Scientist: The target is a bacterial antitoxin, with this sequence: MDVEIKKYLFDIQESIDSIQKYLGDKRDFKSYMGDKMLRRAVEREFEIIGEAMSRIEKLDSSIEITSKRQIISMRNRVIHGYDKIDNEIIWGTIVRHLPTLKLQIDNLLD

The starting nanobody is: QVQLVETGGGLVQPGGSLRLSCTASGFTFSDVATTWYRQAPGKQRELVAVIEPGDGKTNYTDSVRGRFTISRDNTKNMVYLQMNSLKPEDTAVYYCNVWISDSWGQGTQVTVSS

Predicted complex (target, then binder):
């Protein structure tokens, strides 16, 4: 595997782990909505994840990552700020899909 | 308050099988992704299996794919890990978890030894 692709995979892994750490204790959507610092930190990590995924796609489009297009699209909305950030979509991605992404990234780096 | 309790561990010989169970209070497993982790002595906790909410798509770390099956029973609000063809390297404390909680149960010890 290309060393540059491994770097981006590692960046994704670190950002996923950071999101889990930021959520920390028992967090629900109401608590997430009430904590601006948490929301900004999570949004930044998704920007990093989406950028790294875009770079990997450009270097080797054959690497399969579930939900890649959804995460890249969400990152674009966060960066451009076209409308208000859809916190329900971010939260849904965390609780429904991020663990699968973590496992896929871990397998690729193994 | 989210609480997770793991059961079903034990001592088995190589090639044996165990079924782990995860029970929860404070949430419904069908609403969130549920994970199994394991931690061998002196090693970092590693993610082993995931089951997604809704249609229940599953994924596994490569070392257990084909041997372990994660499943969910929505009527009992339980998640399971069926472990077949167990190997000594599967020896670890196993934990279930959800990403909306940093709370970990005590785990359940799985020991694979002749």
């Amino acid at each position: 595997m290309d060393v540059e692709i491994k770097k981006y995979l590692f960046d994704i892994q670190e950002s996923i782990d950071s999101i889990q750490k930021y959520l920390g204790d028992k967090r629900d959507f109401k608590s997430y909505m009430g904590d601006k610092m948490l929301r900004r930190a999570v949004e930044r990590e998704f920007e990093i994840i989406g950028e790294a995924m875009s770079r990997i796609e450009k270097l080797d489009s054959s690497i399969e990552i579930t939900s890649k297009r959804q995460i890249i699209s969400m990152r674009n909305r966060v960066i451009h700020g076209y409308d208000k950030i859809d916190n329900e979509i971010i939260w849904g991605t965390i609780v429904r899909h991020l663990p699968t992404l973590k496992l896929q990234i871990d397998n690729l780096l193994d | 308050q989210v609480q997770l309790v793991e059961t079903g561990g034990g001592l088995v010989q190589p090639g044996g099988s165990l079924r782990l169970s995860c029970t929860a209070s404070g949430f419904t497993f069908s609403d969130v992704a549920t994970t199994w982790y394991r931690q061998a002595p002196g090693k970092q906790r590693e993610l082993v299996a995931v089951i997604e909410p809704g249609d229940g798509k599953t994924n596994y770390t490569d070392s257990v794919r084909g041997r372990f099956t994660i499943s969910r029973d929505n009527t009992k609000n339980m998640v399971y890990l069926q472990m077949n063809s167990l190997k000594p390297e599967d020896t670890a404390v196993y934990y279930c978890n959800v990403w909306i909680s940093d709370s970990w149960g005590q785990g359940t010890q799985v020991t694979v030894s002749s």

Colleague: The structures and binding outcomes here are all predictions, with no affinity measurements behind them.

Scientist: Numbering each chain sequentially, the first design makes Glu52Ser and Pro53Glu in the nanobody's CDR2. Glu52 hydrogen-bonds to target Thr100, and Pro53 rests against target Arg96. What happens?

Colleague: The pair is computed to be strongly unfavorable, with no reliable binding pose. Serine may be too short to reach Thr100, and losing proline may loosen the loop.

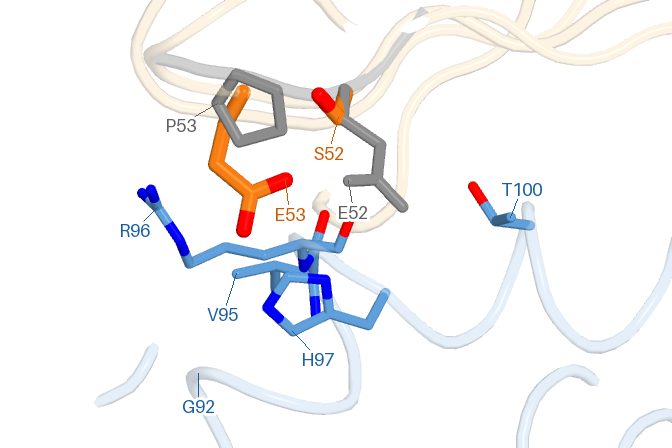
Glu52Ser and Pro53Glu overlaid on the earlier pose near target Arg96 and Thr100, with old side chains gray, new ones orange and target residues blue. These views use one predicted model apiece and draw its polar contacts as dashes; some don't hold up in repeat predictions, and the text doesn't count them.

Scientist: And Ala33Val, in CDR1? Ala33 makes a backbone hydrogen bond with target Val95 and touches Pro99.

Colleague: It is predicted to weaken binding sharply, and the placement becomes uncertain. With the backbones so close, a branched side chain probably doesn't fit.

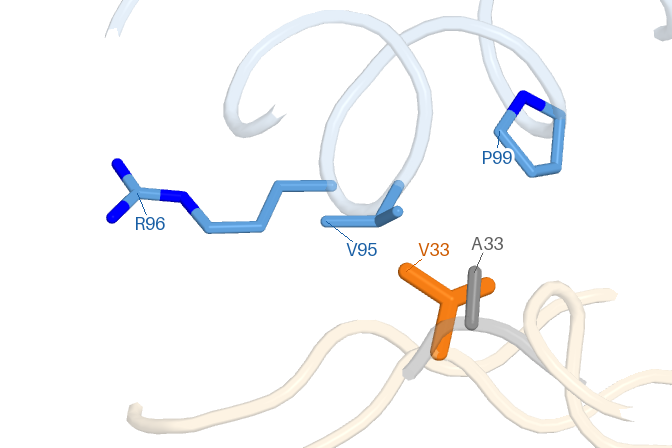
Ala33Val beside target Val95, Arg96 and Pro99.

Scientist: What about Ala33Leu with Trp99Thr? In CDR3, Trp99 lies against target Ile16, Gln20, Leu98, Pro99 and Lys102.

Colleague: Far inferior by the score, without a dependable pose. Leucine may crowd the backbone contact, while threonine offers much less nonpolar surface than tryptophan.

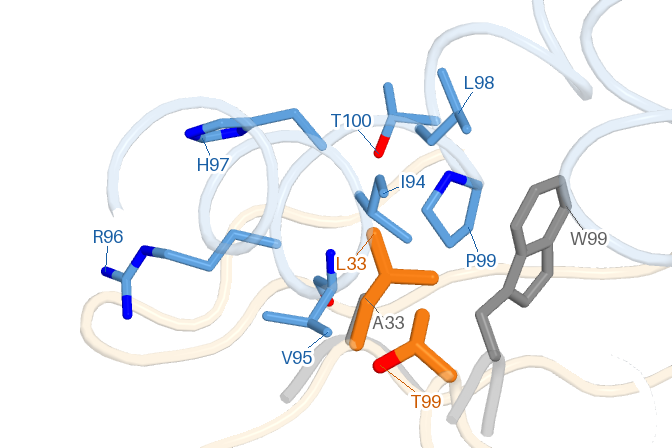
Ala33Leu and Trp99Thr overlaid on the earlier pose near target Val95 and Pro99.

Scientist: Next come Val50Thr, Glu52Thr and Trp99Ser. Val50, in CDR2, contacts target Pro99 and Leu103.

Colleague: These are expected to hurt badly, and no convincing complex emerges. Hydrophobic packing probably suffers, but the three effects can't be separated.

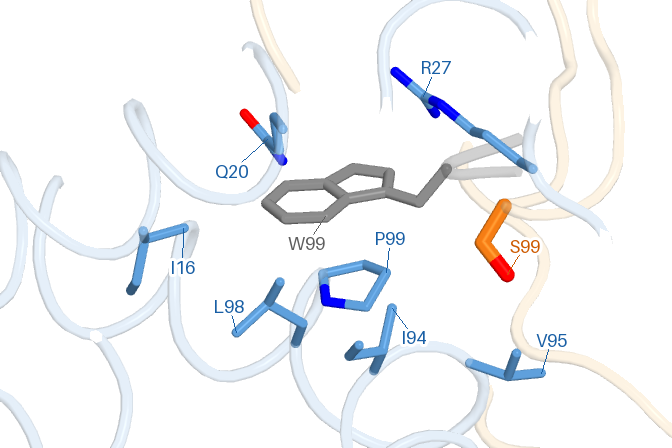
Trp99Ser near target Ile16, Gln20, Leu98 and Pro99.

Scientist: Suppose Val50Leu accompanies Asp102Tyr, whose CDR3 aspartate touches target Gly24?

Colleague: Binding is predicted to weaken greatly, with the pose unresolved. Either larger side chain could cause crowding.

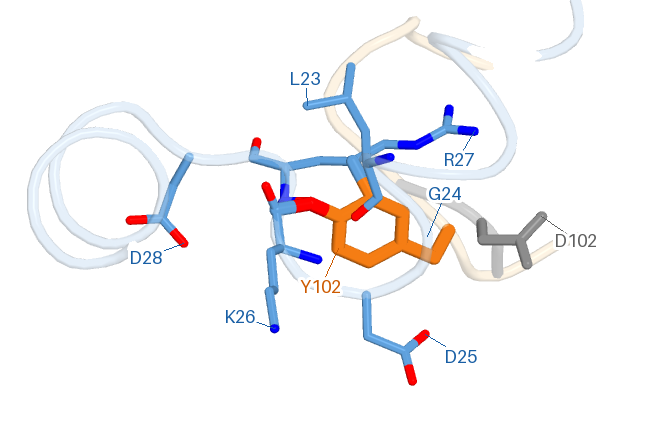
Asp102Tyr near target Gly24, Asp25 and Arg27.

Scientist: How about Pro53Ile, Asn59Leu and Ser101Gly? Asn59 in CDR2 meets target Thr100, and Ser101 in CDR3 grazes target Gly24.

Colleague: The combination is computed to be very unfavorable and has no trustworthy pose. Removing proline and adding glycine might make both loops too flexible.

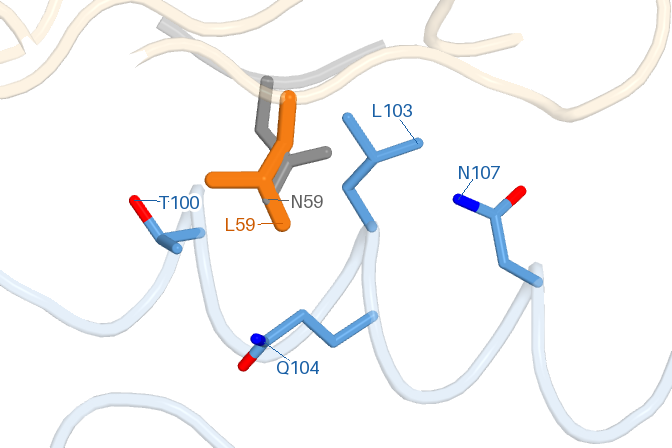
Asn59Leu near target Thr100, Leu103 and Gln104.

Scientist: And Asn59Asp alone, at that contact with target Thr100?

Colleague: It is expected to help, and becomes the incumbent. Asp59 lies against target Leu103 and hydrogen-bonds to Gln104, whose amide plausibly suits a carboxylate partner.

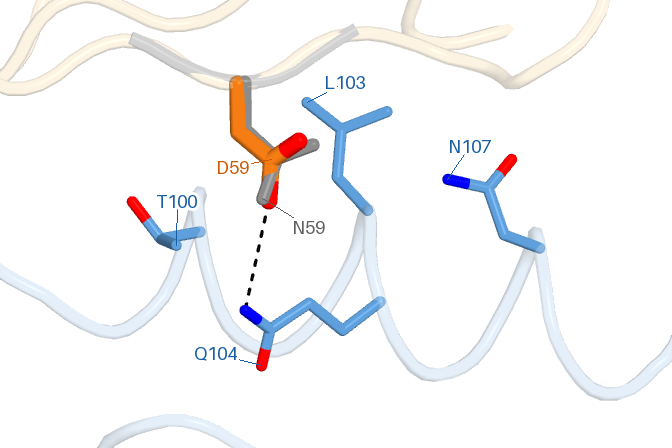
Asn59Asp near target Thr100, Leu103 and Gln104.

Scientist: On that background, what does Trp99Asn do to the tryptophan's broad contact around target Leu98?

Colleague: It is predicted to weaken binding severely, leaving the docking uncertain. A small amide is probably a poor match for that largely nonpolar patch.

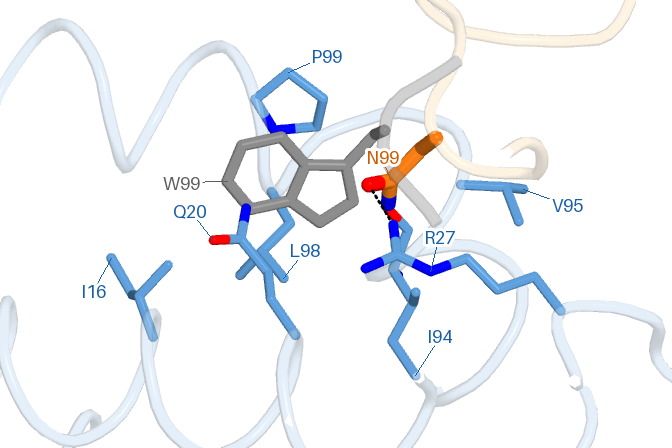
Trp99Asn near target Ile16, Leu98 and Pro99.

Scientist: Now Gly54Pro with Asp59Asn. Gly54, in CDR2, has no steady target contact, while Asp59 has its bond to target Gln104.

Colleague: This design is superior by the score, and both substitutions carry forward. Asn59 returns to target Thr100, so only Pro54 differs from the start. It makes no lasting contact either, but may help by stiffening the loop.

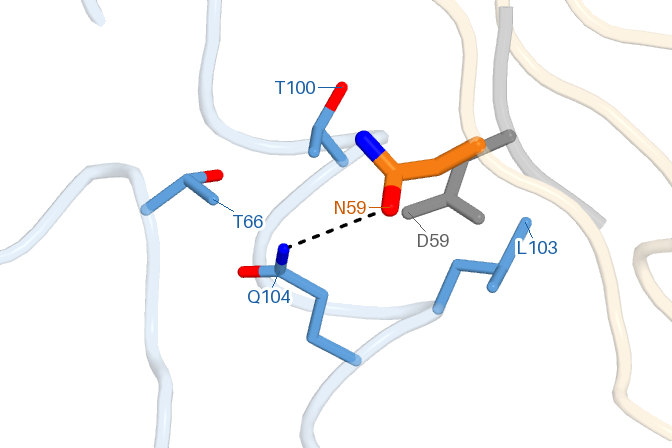
Asp59Asn near target Thr100, Leu103 and Gln104.

Scientist: Then Ala33Ser and Glu52Lys? In the incumbent, Ala33 also touches target Arg96, and Glu52 hydrogen-bonds to target His97 and Thr100.

Colleague: They are expected to hurt considerably. Ser33 keeps its contacts and adds a hydrogen bond to the Arg96 backbone, but Lys52 bonds only to His97. The pose shifts, and the binder's Trp99 loses target Ile16, Gln20 and Leu98. Reversing the charge near Arg96 may contribute.

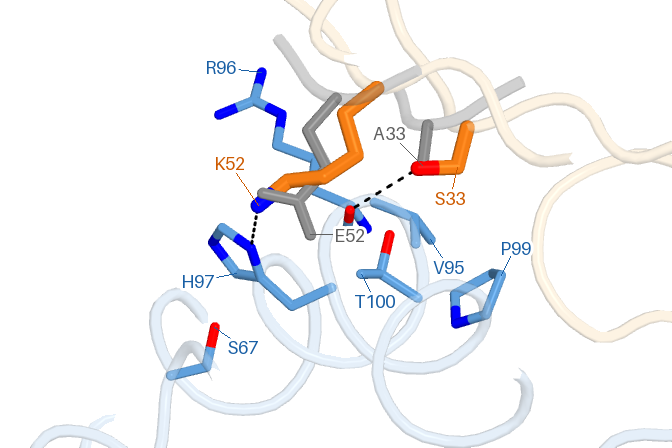
Ala33Ser and Glu52Lys near target Arg96, His97 and Thr100.

Scientist: What of Asp31Ser, Pro53Lys and Trp99Asp? Asp31 in CDR1 brushes target Arg96, where Pro53 also rests.

Colleague: They are computed to be highly unfavorable, with no settled pose. Lysine may repel Arg96, and aspartate puts a charge where tryptophan made nonpolar contacts.

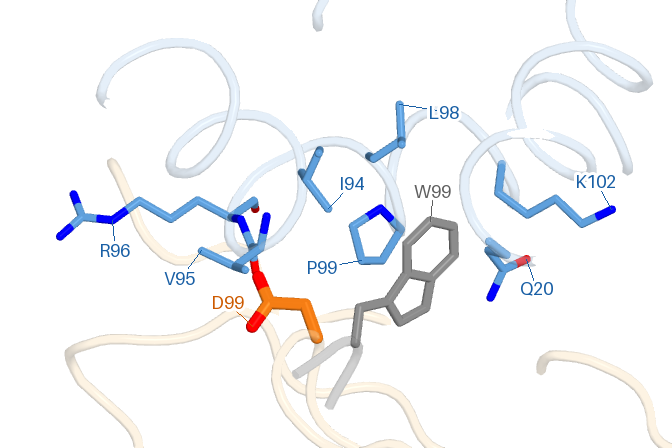
Trp99Asp overlaid on the earlier pose near target Leu98, Pro99 and Lys102.

Scientist: And Ala33Lys with Glu52Val, at the hydrogen bonds to target Val95, His97 and Thr100?

Colleague: The design is much inferior by the score and can't be placed reliably. Lysine is probably too bulky, and valine's side chain cannot hydrogen-bond.

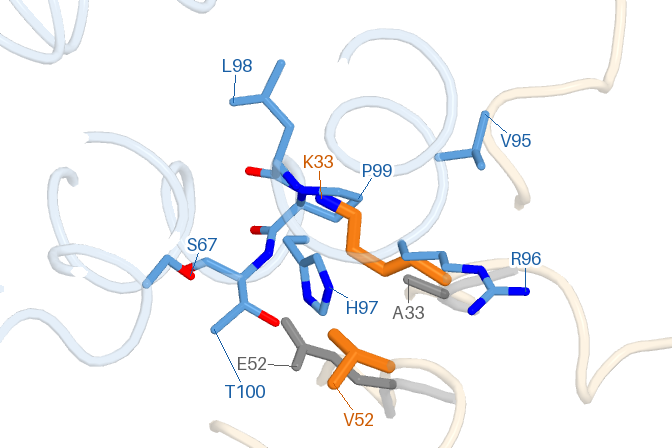
Ala33Lys and Glu52Val overlaid on the earlier pose near target Val95, His97 and Thr100.

Scientist: Asp31Leu and Ser101Asp change residues that only skim target Arg96 and Arg27, respectively. How do they fare?

Colleague: They are predicted to weaken binding markedly. Leu31 grazes target Val95, and Asp101 has no persistent contact. Such small contact changes don't explain the drop.

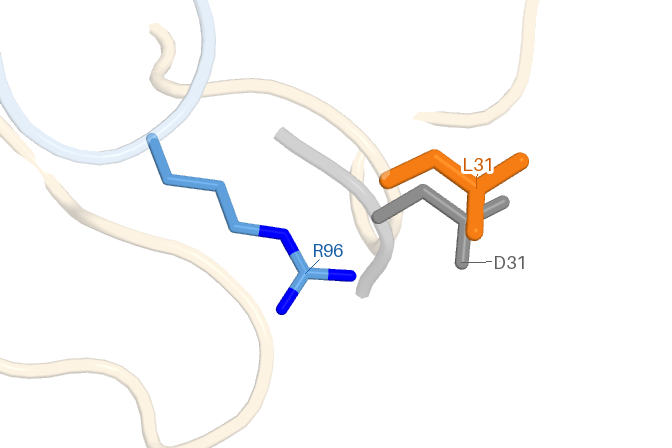
Asp31Leu near target Arg96.

Scientist: What if Trp99Asn is made in the current incumbent, where tryptophan touches the same patch?

Colleague: It is expected to hurt, though less drastically than before. Asn99 hydrogen-bonds to target Arg27 and the Ile94 backbone and touches Pro99, while the binder's Val32 loses target Val95. The polar bonds apparently don't repay the lost packing.

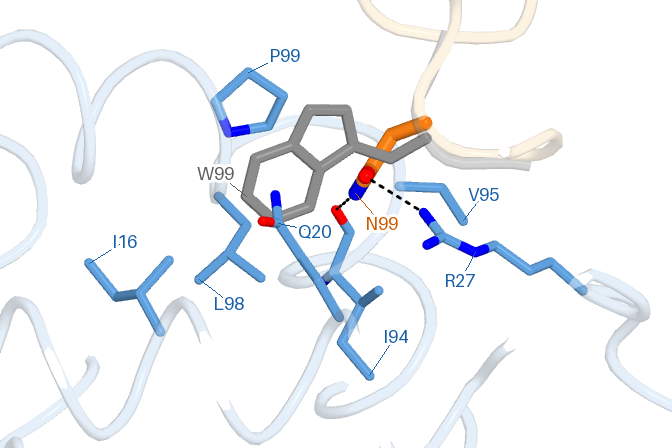
Trp99Asn near target Arg27, Ile94 and Pro99.

Scientist: And Trp99Asp alone, at that site?

Colleague: That is computed to be strongly unfavorable, yielding no credible pose. Burying a charge against nonpolar residues is probably costly.

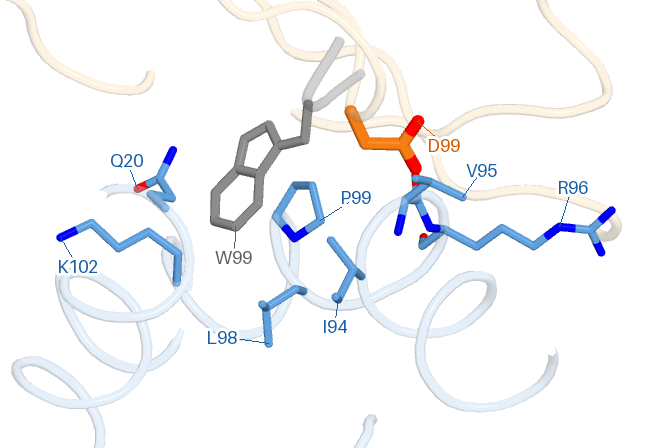
Trp99Asp overlaid on the earlier pose near target Ile94, Leu98 and Pro99.

Scientist: Suppose Val32Tyr and Glu52Gln join Trp99Asp? Val32, in CDR1, sits against target Val95.

Colleague: The trio is far inferior by the score, and its pose is uncertain. Trp99Asp does that by itself, so we learn little about the other two.

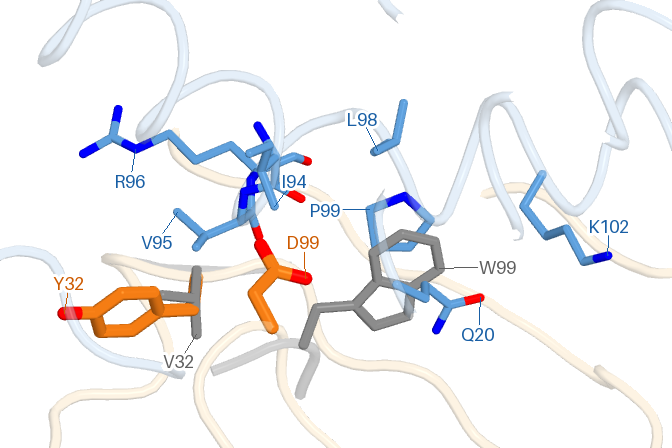
Val32Tyr and Trp99Asp overlaid on the earlier pose near target Val95 and Pro99.

Scientist: What about Trp99Val, Ile100Leu and Asp102Asn, all in CDR3? Trp99 covers its usual patch, Ile100 touches target Val95, and Asp102 now touches target Arg27.

Colleague: Together they are predicted to strengthen binding, giving a new incumbent. Val99 nestles against target Ile94 and Val95, with a backbone hydrogen bond to Arg27. Leu100 lightly touches target Arg27, Trp91 and Val95. Asn102 hydrogen-bonds to target Asp25 and stays against Arg27. Valine may preserve nonpolar packing, and asparagine may avoid repelling Asp25, but no single substitution can claim the gain.

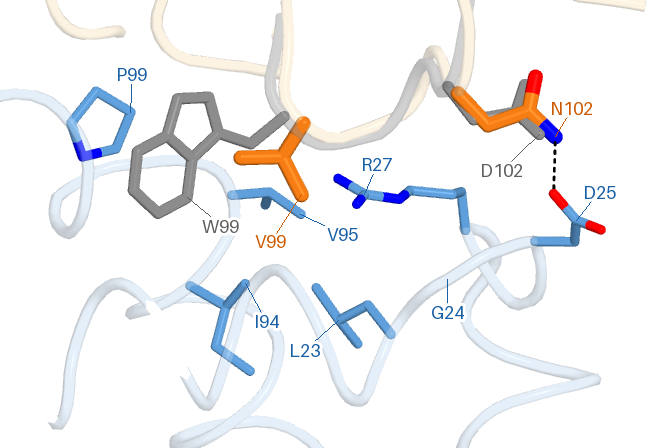
Trp99Val and Asp102Asn near target Asp25, Arg27, Ile94 and Val95.

Scientist: And Ala33Gly with Leu100Asn? Ala33 still meets target Val95, Arg96 and Pro99, and Leu100 has those light contacts.

Colleague: The pair is expected to hurt greatly. Gly33 keeps the backbone bond but loses target Arg96 and Pro99. Asn100 and the binder's Val32 both lose target Val95, and Asn102 no longer lies against target Arg27. Less nonpolar packing is the likely cause.

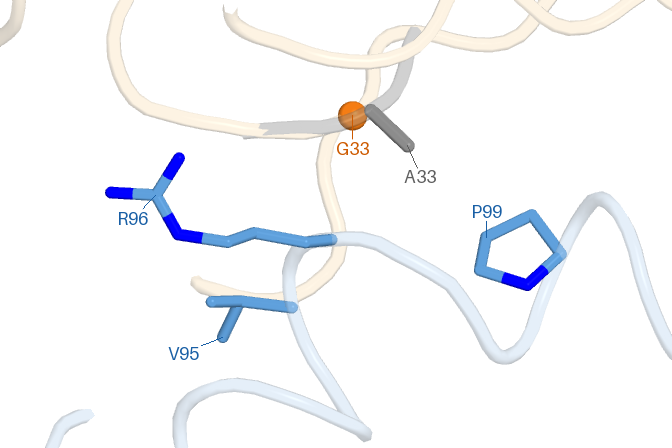
Ala33Gly beside target Val95, Arg96 and Pro99.

Scientist: Which design is best overall?

Colleague: The one carrying Gly54Pro, Trp99Val, Ile100Leu and Asp102Asn, far superior to the start by the score and with a confidently predicted interface: QVQLVETGGGLVQPGGSLRLSCTASGFTFSDVATTWYRQAPGKQRELVAVIEPPDGKTNYTDSVRGRFTISRDNTKNMVYLQMNSLKPEDTAVYYCNVVLSNSWGQGTQVTVSS

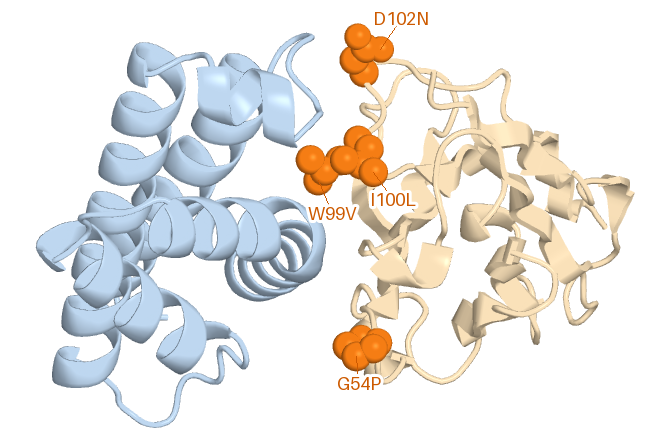
The final complex, with the target pale blue, the binder pale orange and side chains that differ from the start as orange spheres.

Scientist: So what does this target want from a binder?

Colleague: The predictions favor a close fit along its helical surface from Ile94 to Asn107. In the binder, that means alanine at 33, backbone-bonded to target Val95, nonpolar packing from Val32, Leu47, Val50 and Pro53, and Glu52 reaching target His97 and Thr100. Framework residues Tyr60, Thr61 and Asp62 hydrogen-bond to target Asn107, though they go untested.

Proline is favored at binder position 54, and asparagine or aspartate serves at 59. CDR3 does best with hydrophobic residues at 99 and 100, combined with a neutral amide at 102 facing target Asp25.

The predictions argue against polar or charged replacements at binder position 99 and extra bulk at 33. Every design that replaces Ala33, Val50, Glu52 or Pro53 fares much worse, although only Ala33Val is tested alone.